# Tuning an antibody Fv against holo-[acyl-carrier-protein] synthase

The target, a bacterial holo-[acyl-carrier-protein] synthase: MAMKFIGIGNDIVEIERISKAIGKNGFKERVFTSKEIAQIQEKGDKAESYAGRFSAKEAISKALGTGVRGFNLVDIEILNNSLGKPEVTLKGNLENKNDRFIVDISISHCKEYATAVAIIMEREVK

The starting Fv: VH: QVQLVQSGAEVKKPGASVKVSCKASGYTFTRDRINWVRQATGQGLEWMGWIFMGDGSTGYAQKFQGRVTMTRNTSISTAYMELSSLRSEDTAVYYCARFYFFNTDDDKDYWGQGTTVTVSS VL: QSVLTQPPSVSAAPGQKVTISCSGSSSNTGLLFVSWYQQLPGTAPKLLIYDYDERPSGIPDRFSGSKSGTSATLGITGLQTGDEADYYCGTYLNFVFLVRVFGGGTKLTVL

Folding the sequences together gives this model.
């Protein structure tokens, strides 16, 4: 059974821009799930953590390409597991893709920037 | 200073295509999206889509999907919008614009001067 | 057609105050990044307000913006005859695909 390559995406964002945006009423909830917000707040509510997740969601969106439509960034949930590894769960308008897509990400940041890369493969069932 | 300068007015017949250019002056918009917005006489603003100047990716409004093609030439900081299968209702002023968004470099919009496209038999 | 609803017209005398509303539907983004535009006859739109309440440099403070729920409001005080124009609200319906939408516009008449 072969795996189908769907795409690769990357993104880079200034942490200060995310820091300003998350201060606007409603932005966090528009972009991040309640579980993501809770996890980031538990670990100090740092702007680079939001920026890393934002970059990863943008990278995933780019990796999906033009063939997947009708979703928002909140439909991509990124949570660290018990070992601290980020894991992607597709939700909402993307929920039906969890069985078919393998989404893997890597997130990095420095003082001023956060960046992420995403690779998406599709399981060929049947 | 930063300007978006568009190509001149066009007169076309139904069924033809039009290609409007939008050149950025005084700044290279490699991190920006150039949007296209049209406005028929006495009507409101209608968003058509955008092109990301960095990689040429596009996002088209559903109404124009299949008829619009947006391209760019980064070496001359120019975006293009081509609309095919023209009809009389495509008669409008076509604007290119860079909209403010939270992650843009400044708190400004930049709008081109507009390009009048007239479609008549 | 437009998911942002504006009154088609408003009017007031010079020196007075006017407000222009922009109402979204339940499917809107909550008008987080609402922009307001002034369009004088024969010209491109000019940004007056971004992020629902911020003014770009060069815009007089008699222009103001606010939001509540799915509604945004442009306020103009000290009306001048030069304020007679069409006014549009604009926002993003979707942050992934950056789908832009504009309200239908409001004609302001200064009597």
């Amino acid at each position: 059974m072969a795996m189908k390559f769907i795409g690769i995406g990357n993104d880079i964002v200034e942490i200060e821009r995310i820091s300003k945006a998350i201060g606007k009423n409603g932005f966090k909830e528009r972009v991040f799930t309640s579980k993501e917000i809770a996890q980031i707040q538990e670990k100090g509510d740092k702007a680079e953590s939001y920026a890393g997740r934002f970059s990863a969601k943008e990278a995933i969106s780019k990796a999906l390409g033009t063939g997947v439509r009708g979703f928002n960034l909140v439909d991509i949930e990124i949570l660290n597991n018990s070992l601290g590894k980020p894991e992607v769960t597709l939700k909402g308008n993307l929920e039906n893709k969890n069985d078919r897509f393998i989404v893997d990400i890597s997130i990095s940041h420095c003082k001023e920037y956060a960046t992420a890369v995403a690779i998406i493969m599709e399981r060929e069932v049947k | 200073q930063v300007q978006l300068v568009q190509s001149g007015a066009e007169v076309k017949k139904p069924g033809a295509s039009v290609k409007v250019s939008c050149k950025a002056s005084g700044y290279t918009f490699t991190r920006d999206r150039i949007n296209w917005v049209r406005q028929a006489t006495g009507q409101g603003l209608e968003w058509m889509g955008w092109i990301f100047m960095g990689d040429g990716s596009t996002g088209y409004a559903q109404k124009f999907q299949g008829r619009v093609t947006m391209t760019r030439n980064t070496s001359i900081s120019t975006a293009y919008m081509e609309l095919s299968s023209l009809r009389s209702e495509d008669t409008a002023v076509y604007y290119c614009a860079r909209f403010y968004f939270f992650n843009t470099d400044d708190d400004k919009d930049y709008w081109g001067q507009g390009t009048t496209v007239t479609v008549s038999s | 057609q437009s998911v942002l609803t504006q009154p088609p017209s408003v009017s007031a005398a010079p020196g007075q105050k006017v407000t222009i509303s922009c109402s979204g539907s339940s499917s809107n983004t909550g008008l987080l990044f609402v922009s307001w535009y002034q369009q004088l006859p024969g010209t491109a739109p000019k940004l007056l307000i971004y992020d629902y309440d911020e003014r770009p440099s060069g815009i007089p403070d008699r222009f103001s913006g606010s939001k509540s729920g799915t509604s945004a409001t442009l306020g103009i005080t000290g009306l001048q005859t030069g304020d007679e124009a069409d006014y549009y609200c604009g926002t993003y319906l979707n942050f992934v695909f950056l789908v832009r939408v504009f309200g239908g516009g409001t004609k302001l008449t200064v009597l």

The site combines hydrophobic helix residues, including Ile18, Phe27, Val31 and Phe54, with a loop around Phe71 and the basic side chains of Arg17, Lys24 and Arg30. VH Phe102 and VL Phe95 rest on the helices, VL CDR2 meets Lys24, and VL CDR3 follows the Phe71 loop.

Binder residues are marked VH or VL and numbered sequentially along each chain; unmarked residues are the target's. Every structure and binding outcome here comes from computation rather than experiment.

## Trial 1: VH 31 and VL 32, 94, 96

If VH arginine 31 to lysine, VL leucine 32 to threonine, VL asparagine 94 to phenylalanine and VL valine 96 to phenylalanine are engineered together, the Fv is predicted to be a far looser partner. No reliable pose emerges. Two new rings may crowd the Phe71 loop, but no single swap can be blamed. The starting design remains the current lead.

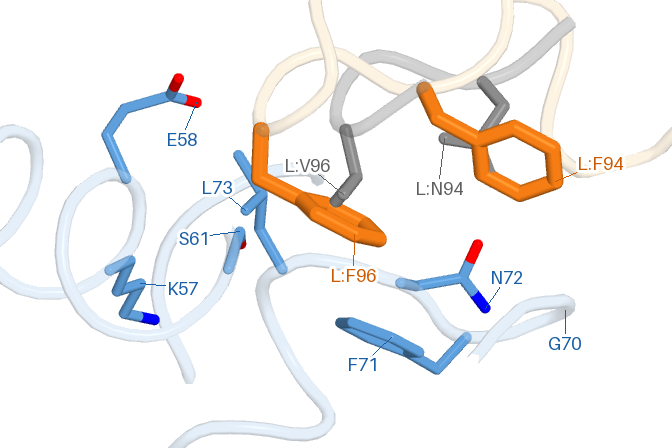
VL asparagine 94 and valine 96 to phenylalanine near Phe71, Asn72 and Leu73, with old side chains gray, new ones orange and target residues blue. Only one of the repeated predictions is pictured each time, with dashes for its possible hydrogen bonds; some don't hold up in repeat predictions, and the text doesn't count them.

## Trial 2: VH 103

Once VH asparagine 103 to arginine is in place, modelled binding tightens. The asparagine only grazes Arg17, whereas arginine forms a salt bridge with Asp11, hydrogen-bonds to the Ile12 backbone and lies against Val13 and Phe54. Its reach and charge apparently outweigh a lost contact between VL Asp51 and Lys24. This becomes the current lead.

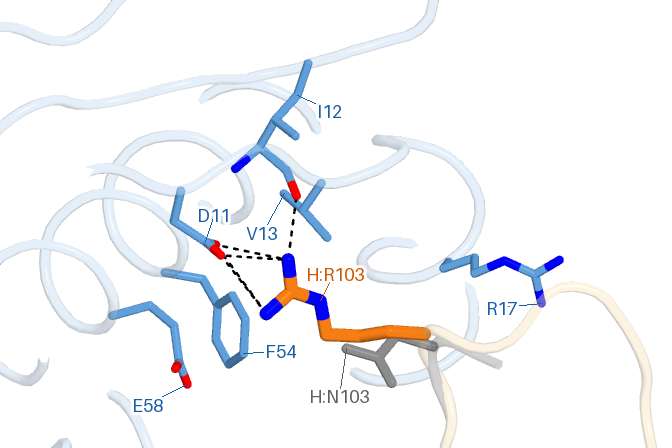
VH asparagine 103 to arginine, with Asp11, Ile12, Val13 and Phe54.

## Trial 3: VL 96

Our model suggests that VL valine 96 to alanine severely hinders recognition. Valine nestles against Phe71, Asn72 and Leu73, while alanine reaches only Phe71. Neighbouring VL Phe97 also trades Arg69 for Gly65. The branched side chain probably both fills space and steadies the loop, and it stays.

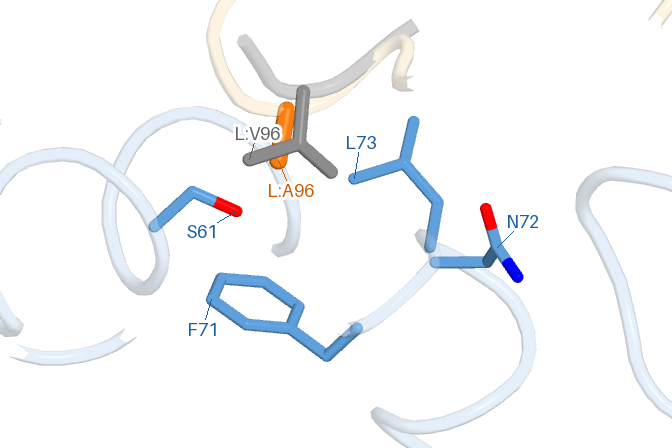
VL valine 96 to alanine beside Phe71, Asn72 and Leu73.

## Trial 4: VL 29, 54

If VL threonine 29 to serine and VL glutamate 54 to aspartate are introduced, the target is expected to find a tighter partner. Serine gives up a glancing contact with Arg30, and aspartate preserves the Lys24 salt bridge. The benefit may be indirect, since VL Tyr52 gains a hydrogen bond to the Asn25 backbone. Both swaps carry forward.

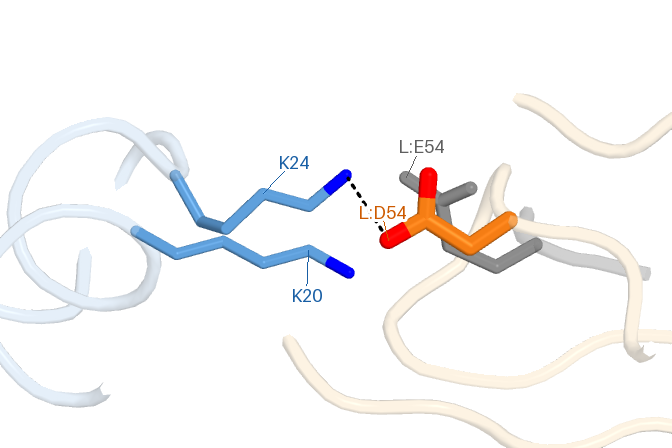
VL glutamate 54 to aspartate, with Lys20 and Lys24.

## Trial 5: VL 97

Once VL phenylalanine 97 to alanine is made, predicted binding loosens. The ring lies against Arg69 and Phe71, and a methyl group seems too short to hold either. The current lead keeps its phenylalanine.

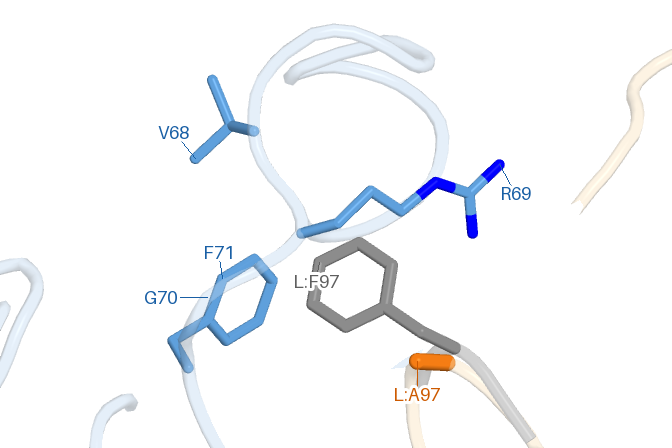
VL phenylalanine 97 to alanine beside Arg69 and Phe71.

## Trial 6: VL 50, 97

Our model suggests that VL tyrosine 50 to glutamate with VL phenylalanine 97 to glutamine greatly impairs recognition. Glutamine only skims Arg69 and Gly70, and the framework glutamate finds no lasting partner. VL Tyr52 and VL Asp53 also lose their hold on the Lys24–Asn25 loop. A new salt bridge from VH Arg31 to Glu14 apparently cannot offset damage to two patches, and neither swap is kept.

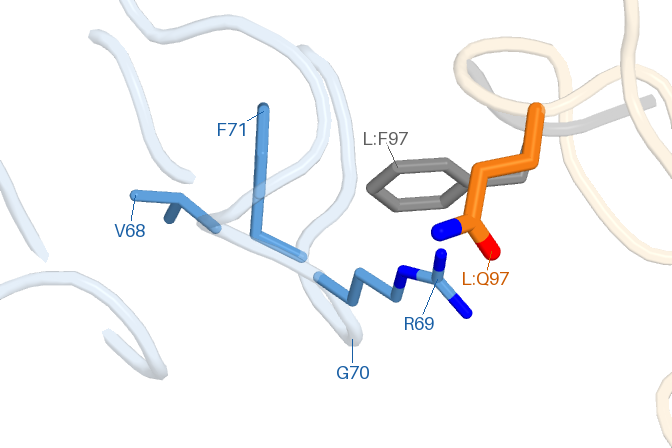
VL phenylalanine 97 to glutamine, with Arg69, Gly70 and Phe71.

## Trial 7: VH 105 and VL 30, 93, 95

If VH aspartate 105 to leucine, VL glycine 30 to leucine, VL leucine 93 to histidine and VL phenylalanine 95 to arginine are combined, the computed result is a much looser partner. The Fv cannot be placed with confidence. Putting a charge where the ring met Phe27, Arg30 and Val31 is one plausible cause among four swaps, all discarded.

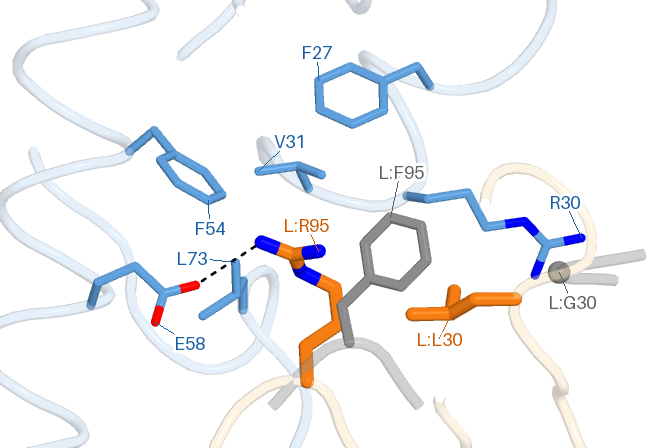
VL phenylalanine 95 to arginine and VL glycine 30 to leucine near Phe27, Arg30 and Val31.

## Trial 8: VL 30, 95

Once VL glycine 30 to alanine and VL phenylalanine 95 to glycine are in place, the Fv is predicted to bind far more loosely. The new glycine makes a main-chain hydrogen bond with Phe71, but the ring's packing is gone and the pose shifts. VH CDR1 gains salt bridges while VH Thr104 and VL Tyr52 lose hydrogen bonds. Hydrophobic bulk at VL 95 may help seat the Fv. The current lead stands.

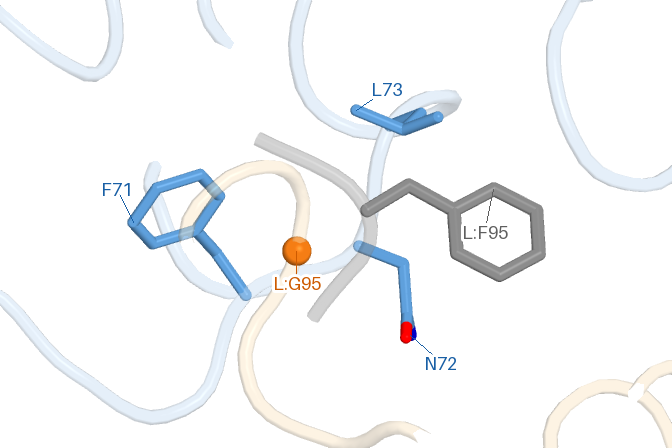
VL phenylalanine 95 to glycine near Phe71, Asn72 and Leu73, with the old binder laid onto the new pose.

## Trial 9: VH 103 and VL 93

Our model suggests that VH arginine 103 to histidine with VL leucine 93 to glutamate hinders recognition. Histidine touches Val13 and Phe54 but loses the polar links to Asp11 and Ile12, as might be expected of a shorter, mostly neutral residue. VL 93 also loses its backbone hydrogen bond to Arg30. Either loss could matter, and both swaps are dropped.

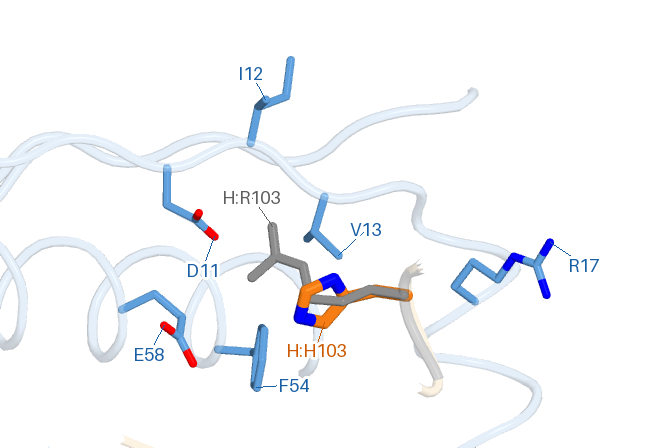
VH arginine 103 to histidine, with Asp11, Val13 and Phe54.

## Trial 10: VL 94, 97

If VL asparagine 94 to valine and VL phenylalanine 97 to tryptophan are built in, the target is expected to find a far looser partner. Valine cannot reproduce the amide's hydrogen bonds to Asn72 and the Phe71 backbone. Tryptophan leaves Arg69 and Phe71 for Lys62, Gly65 and Thr66. Extra packing nearby seems a poor substitute for the original grip, and the pair is set aside.

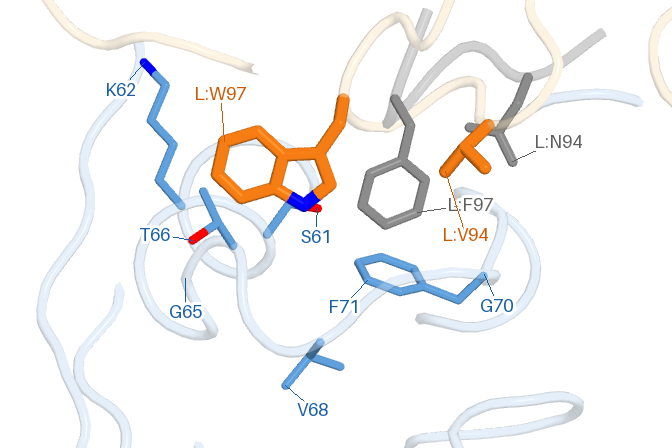
VL phenylalanine 97 to tryptophan and VL asparagine 94 to valine, with Lys62, Gly65, Thr66 and Phe71.

## Trial 11: VH 99 and VL 33

Once VH phenylalanine 99 to leucine and VL phenylalanine 33 to leucine are made, modelled binding is about as before. Neither residue at VH 99 engages the target steadily, and VL Leu33 keeps the contacts with Lys24 and Phe27, so a ring seems dispensable there. VH Arg103 adds a salt bridge to Glu58 without evident net benefit. The current lead is unchanged.

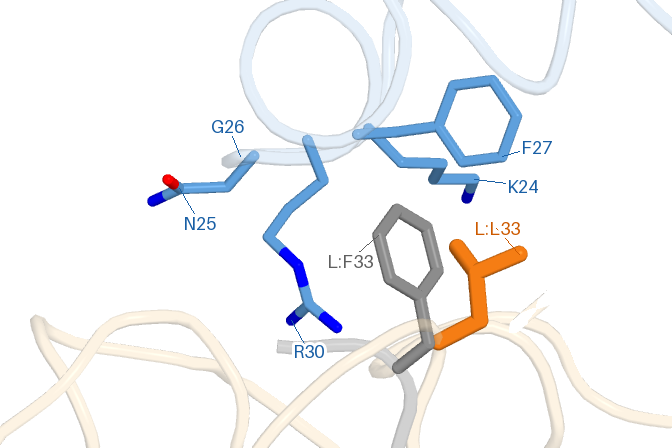
VL phenylalanine 33 to leucine beside Lys24 and Phe27.

## Trial 12: VL 52, 95

Our model suggests that VL tyrosine 52 to phenylalanine with VL phenylalanine 95 to tyrosine weakens recognition. VL 52 loses its Asn25 hydrogen bond and Lys24 packing. VL Tyr95 keeps Phe27 but exchanges Arg30 and Val31 for Phe54, perhaps to accommodate its hydroxyl. The effects cannot be separated, and neither swap is retained.

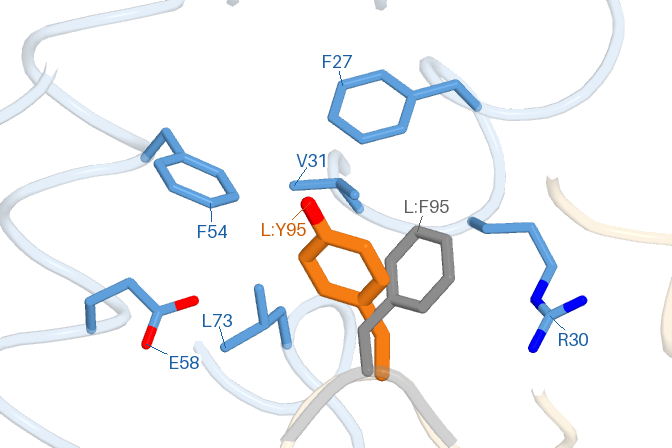
VL phenylalanine 95 to tyrosine, with Phe27, Arg30, Val31 and Phe54.

## Trial 13: VH 104 and VL 29, 52, 95

If VH threonine 104 to glutamine, VL serine 29 to glutamate, VL tyrosine 52 to aspartate and VL phenylalanine 95 to leucine are combined, the Fv is predicted to be a tighter partner. VL Glu29 gains a salt bridge with Arg30, and VH Gln104 keeps the backbone bond to Arg17. VL Asp52 and VL Leu95 make only light contacts, while the backbone of VL Gly69 picks up Asn25. The new charge pair is an attractive explanation, though it is not tested alone. All four swaps enter the current lead.

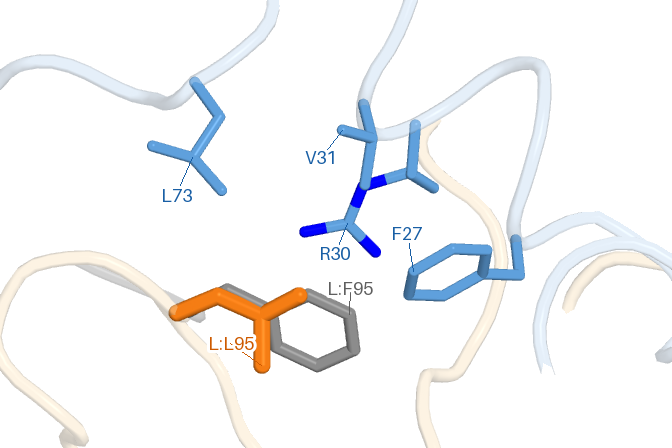
VL phenylalanine 95 to leucine among Phe27, Val31 and Leu73.

## Trial 14: VH 103 and VL 50

Once VH arginine 103 to lysine and VL tyrosine 50 to histidine are in place, computed binding stays much the same. Lysine loses the Ile12 hydrogen bond but retains Asp11 and Phe54, suggesting that a long, positive side chain is the main requirement. VL 50 has no stable contact either way. Neither swap carries forward.

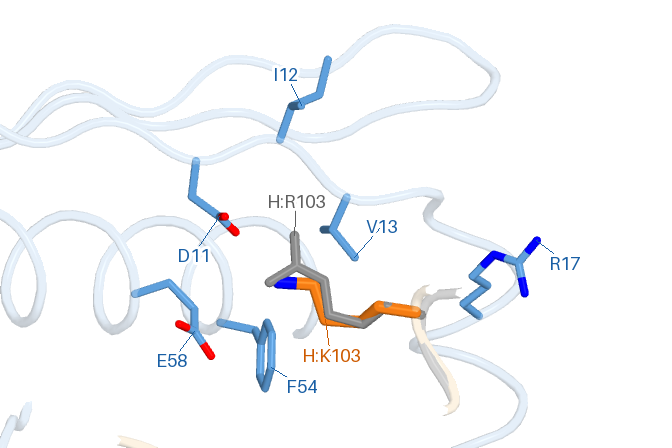
VH arginine 103 to lysine, with Asp11, Ile12 and Phe54.

## Trial 15: VL 31, 33, 54, 96

Our model suggests that four VL swaps, leucine 31 to arginine, phenylalanine 33 to histidine, aspartate 54 to tryptophan and valine 96 to glutamine, together severely hinder recognition. There is no trustworthy pose to inspect. Removing an acid from Lys24 and making two hydrophobic contacts polar could each contribute. The current lead holds.

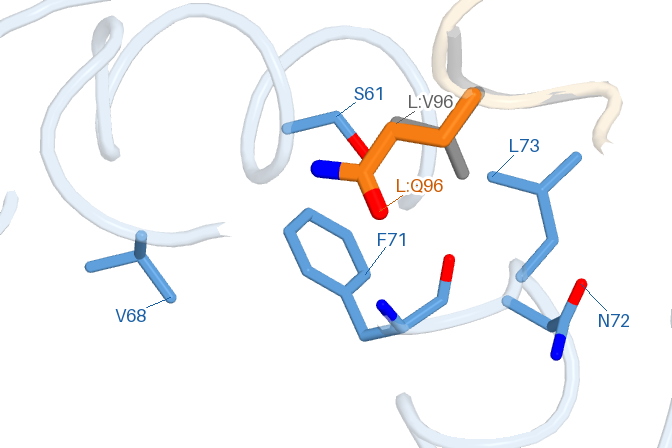
VL valine 96 to glutamine near Phe71, Asn72 and Leu73, with the variant laid onto the earlier design's pose.

## Trial 16: VL 52, 93

If VL aspartate 52 to phenylalanine and VL leucine 93 to phenylalanine are introduced, the target is expected to find a looser partner. VL Phe93 gains a backbone hydrogen bond to Arg30, but VL Phe52 merely brushes Asn25. Backbone bonds from VL Asp51 to Lys24 and VL Gly69 to Asn25 disappear, which may outweigh the gains. Both swaps are left out.

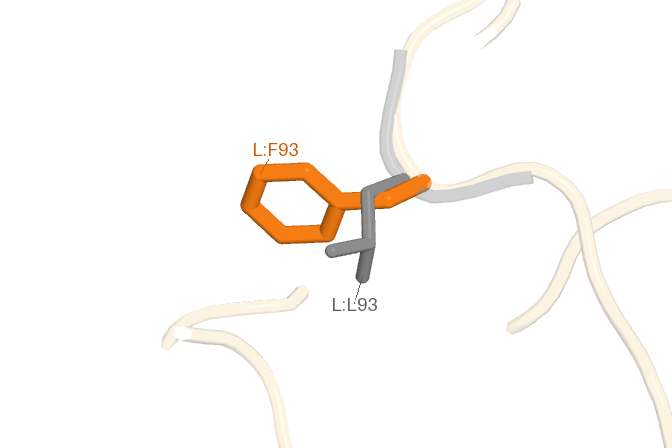
VL leucine 93 to phenylalanine, with no target residue close enough to draw.

## The final design and what the target wants

The best design comes from trial 13 and is predicted to bind far better than the start. It carries VH Arg103 and Gln104, with VL Glu29, Asp52, Asp54 and Leu95.

Its sequence: VH: QVQLVQSGAEVKKPGASVKVSCKASGYTFTRDRINWVRQATGQGLEWMGWIFMGDGSTGYAQKFQGRVTMTRNTSISTAYMELSSLRSEDTAVYYCARFYFFRQDDDKDYWGQGTTVTVSS VL: QSVLTQPPSVSAAPGQKVTISCSGSSSNEGLLFVSWYQQLPGTAPKLLIYDDDDRPSGIPDRFSGSKSGTSATLGITGLQTGDEADYYCGTYLNLVFLVRVFGGGTKLTVL

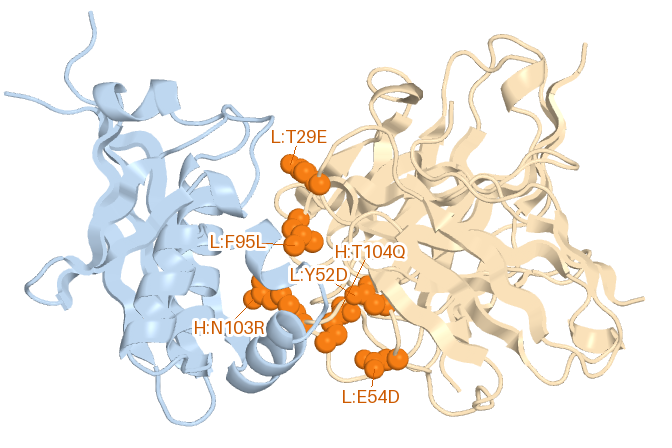
The final complex, with the target pale blue, the binder pale orange and side chains that differ from the start as orange spheres.

The predictions most clearly favor three features, each supported by a single swap: a long cation at VH 103 reaching Asp11, valine at VL 96 against Phe71 through Leu73, and phenylalanine at VL 97 against Arg69 and Phe71. VH Phe102 packs against the helices in both the starting and final designs but is never varied.

More tentatively, the combined swaps favor a hydrogen-bonding asparagine at VL 94, phenylalanine or leucine at VL 33 and VL 95, and acids facing basic residues: VL 29 at Arg30, and VL 54 alongside VL Asp53 at Lys24.

The predictions argue against trimming VL 96 or VL 97 to alanine. Variants with glycine, arginine or tyrosine at VL 95, a hydrophobic VL 94, or bulkier or polar residues at VL 96 or VL 97 also fare worse, though always in company with other swaps.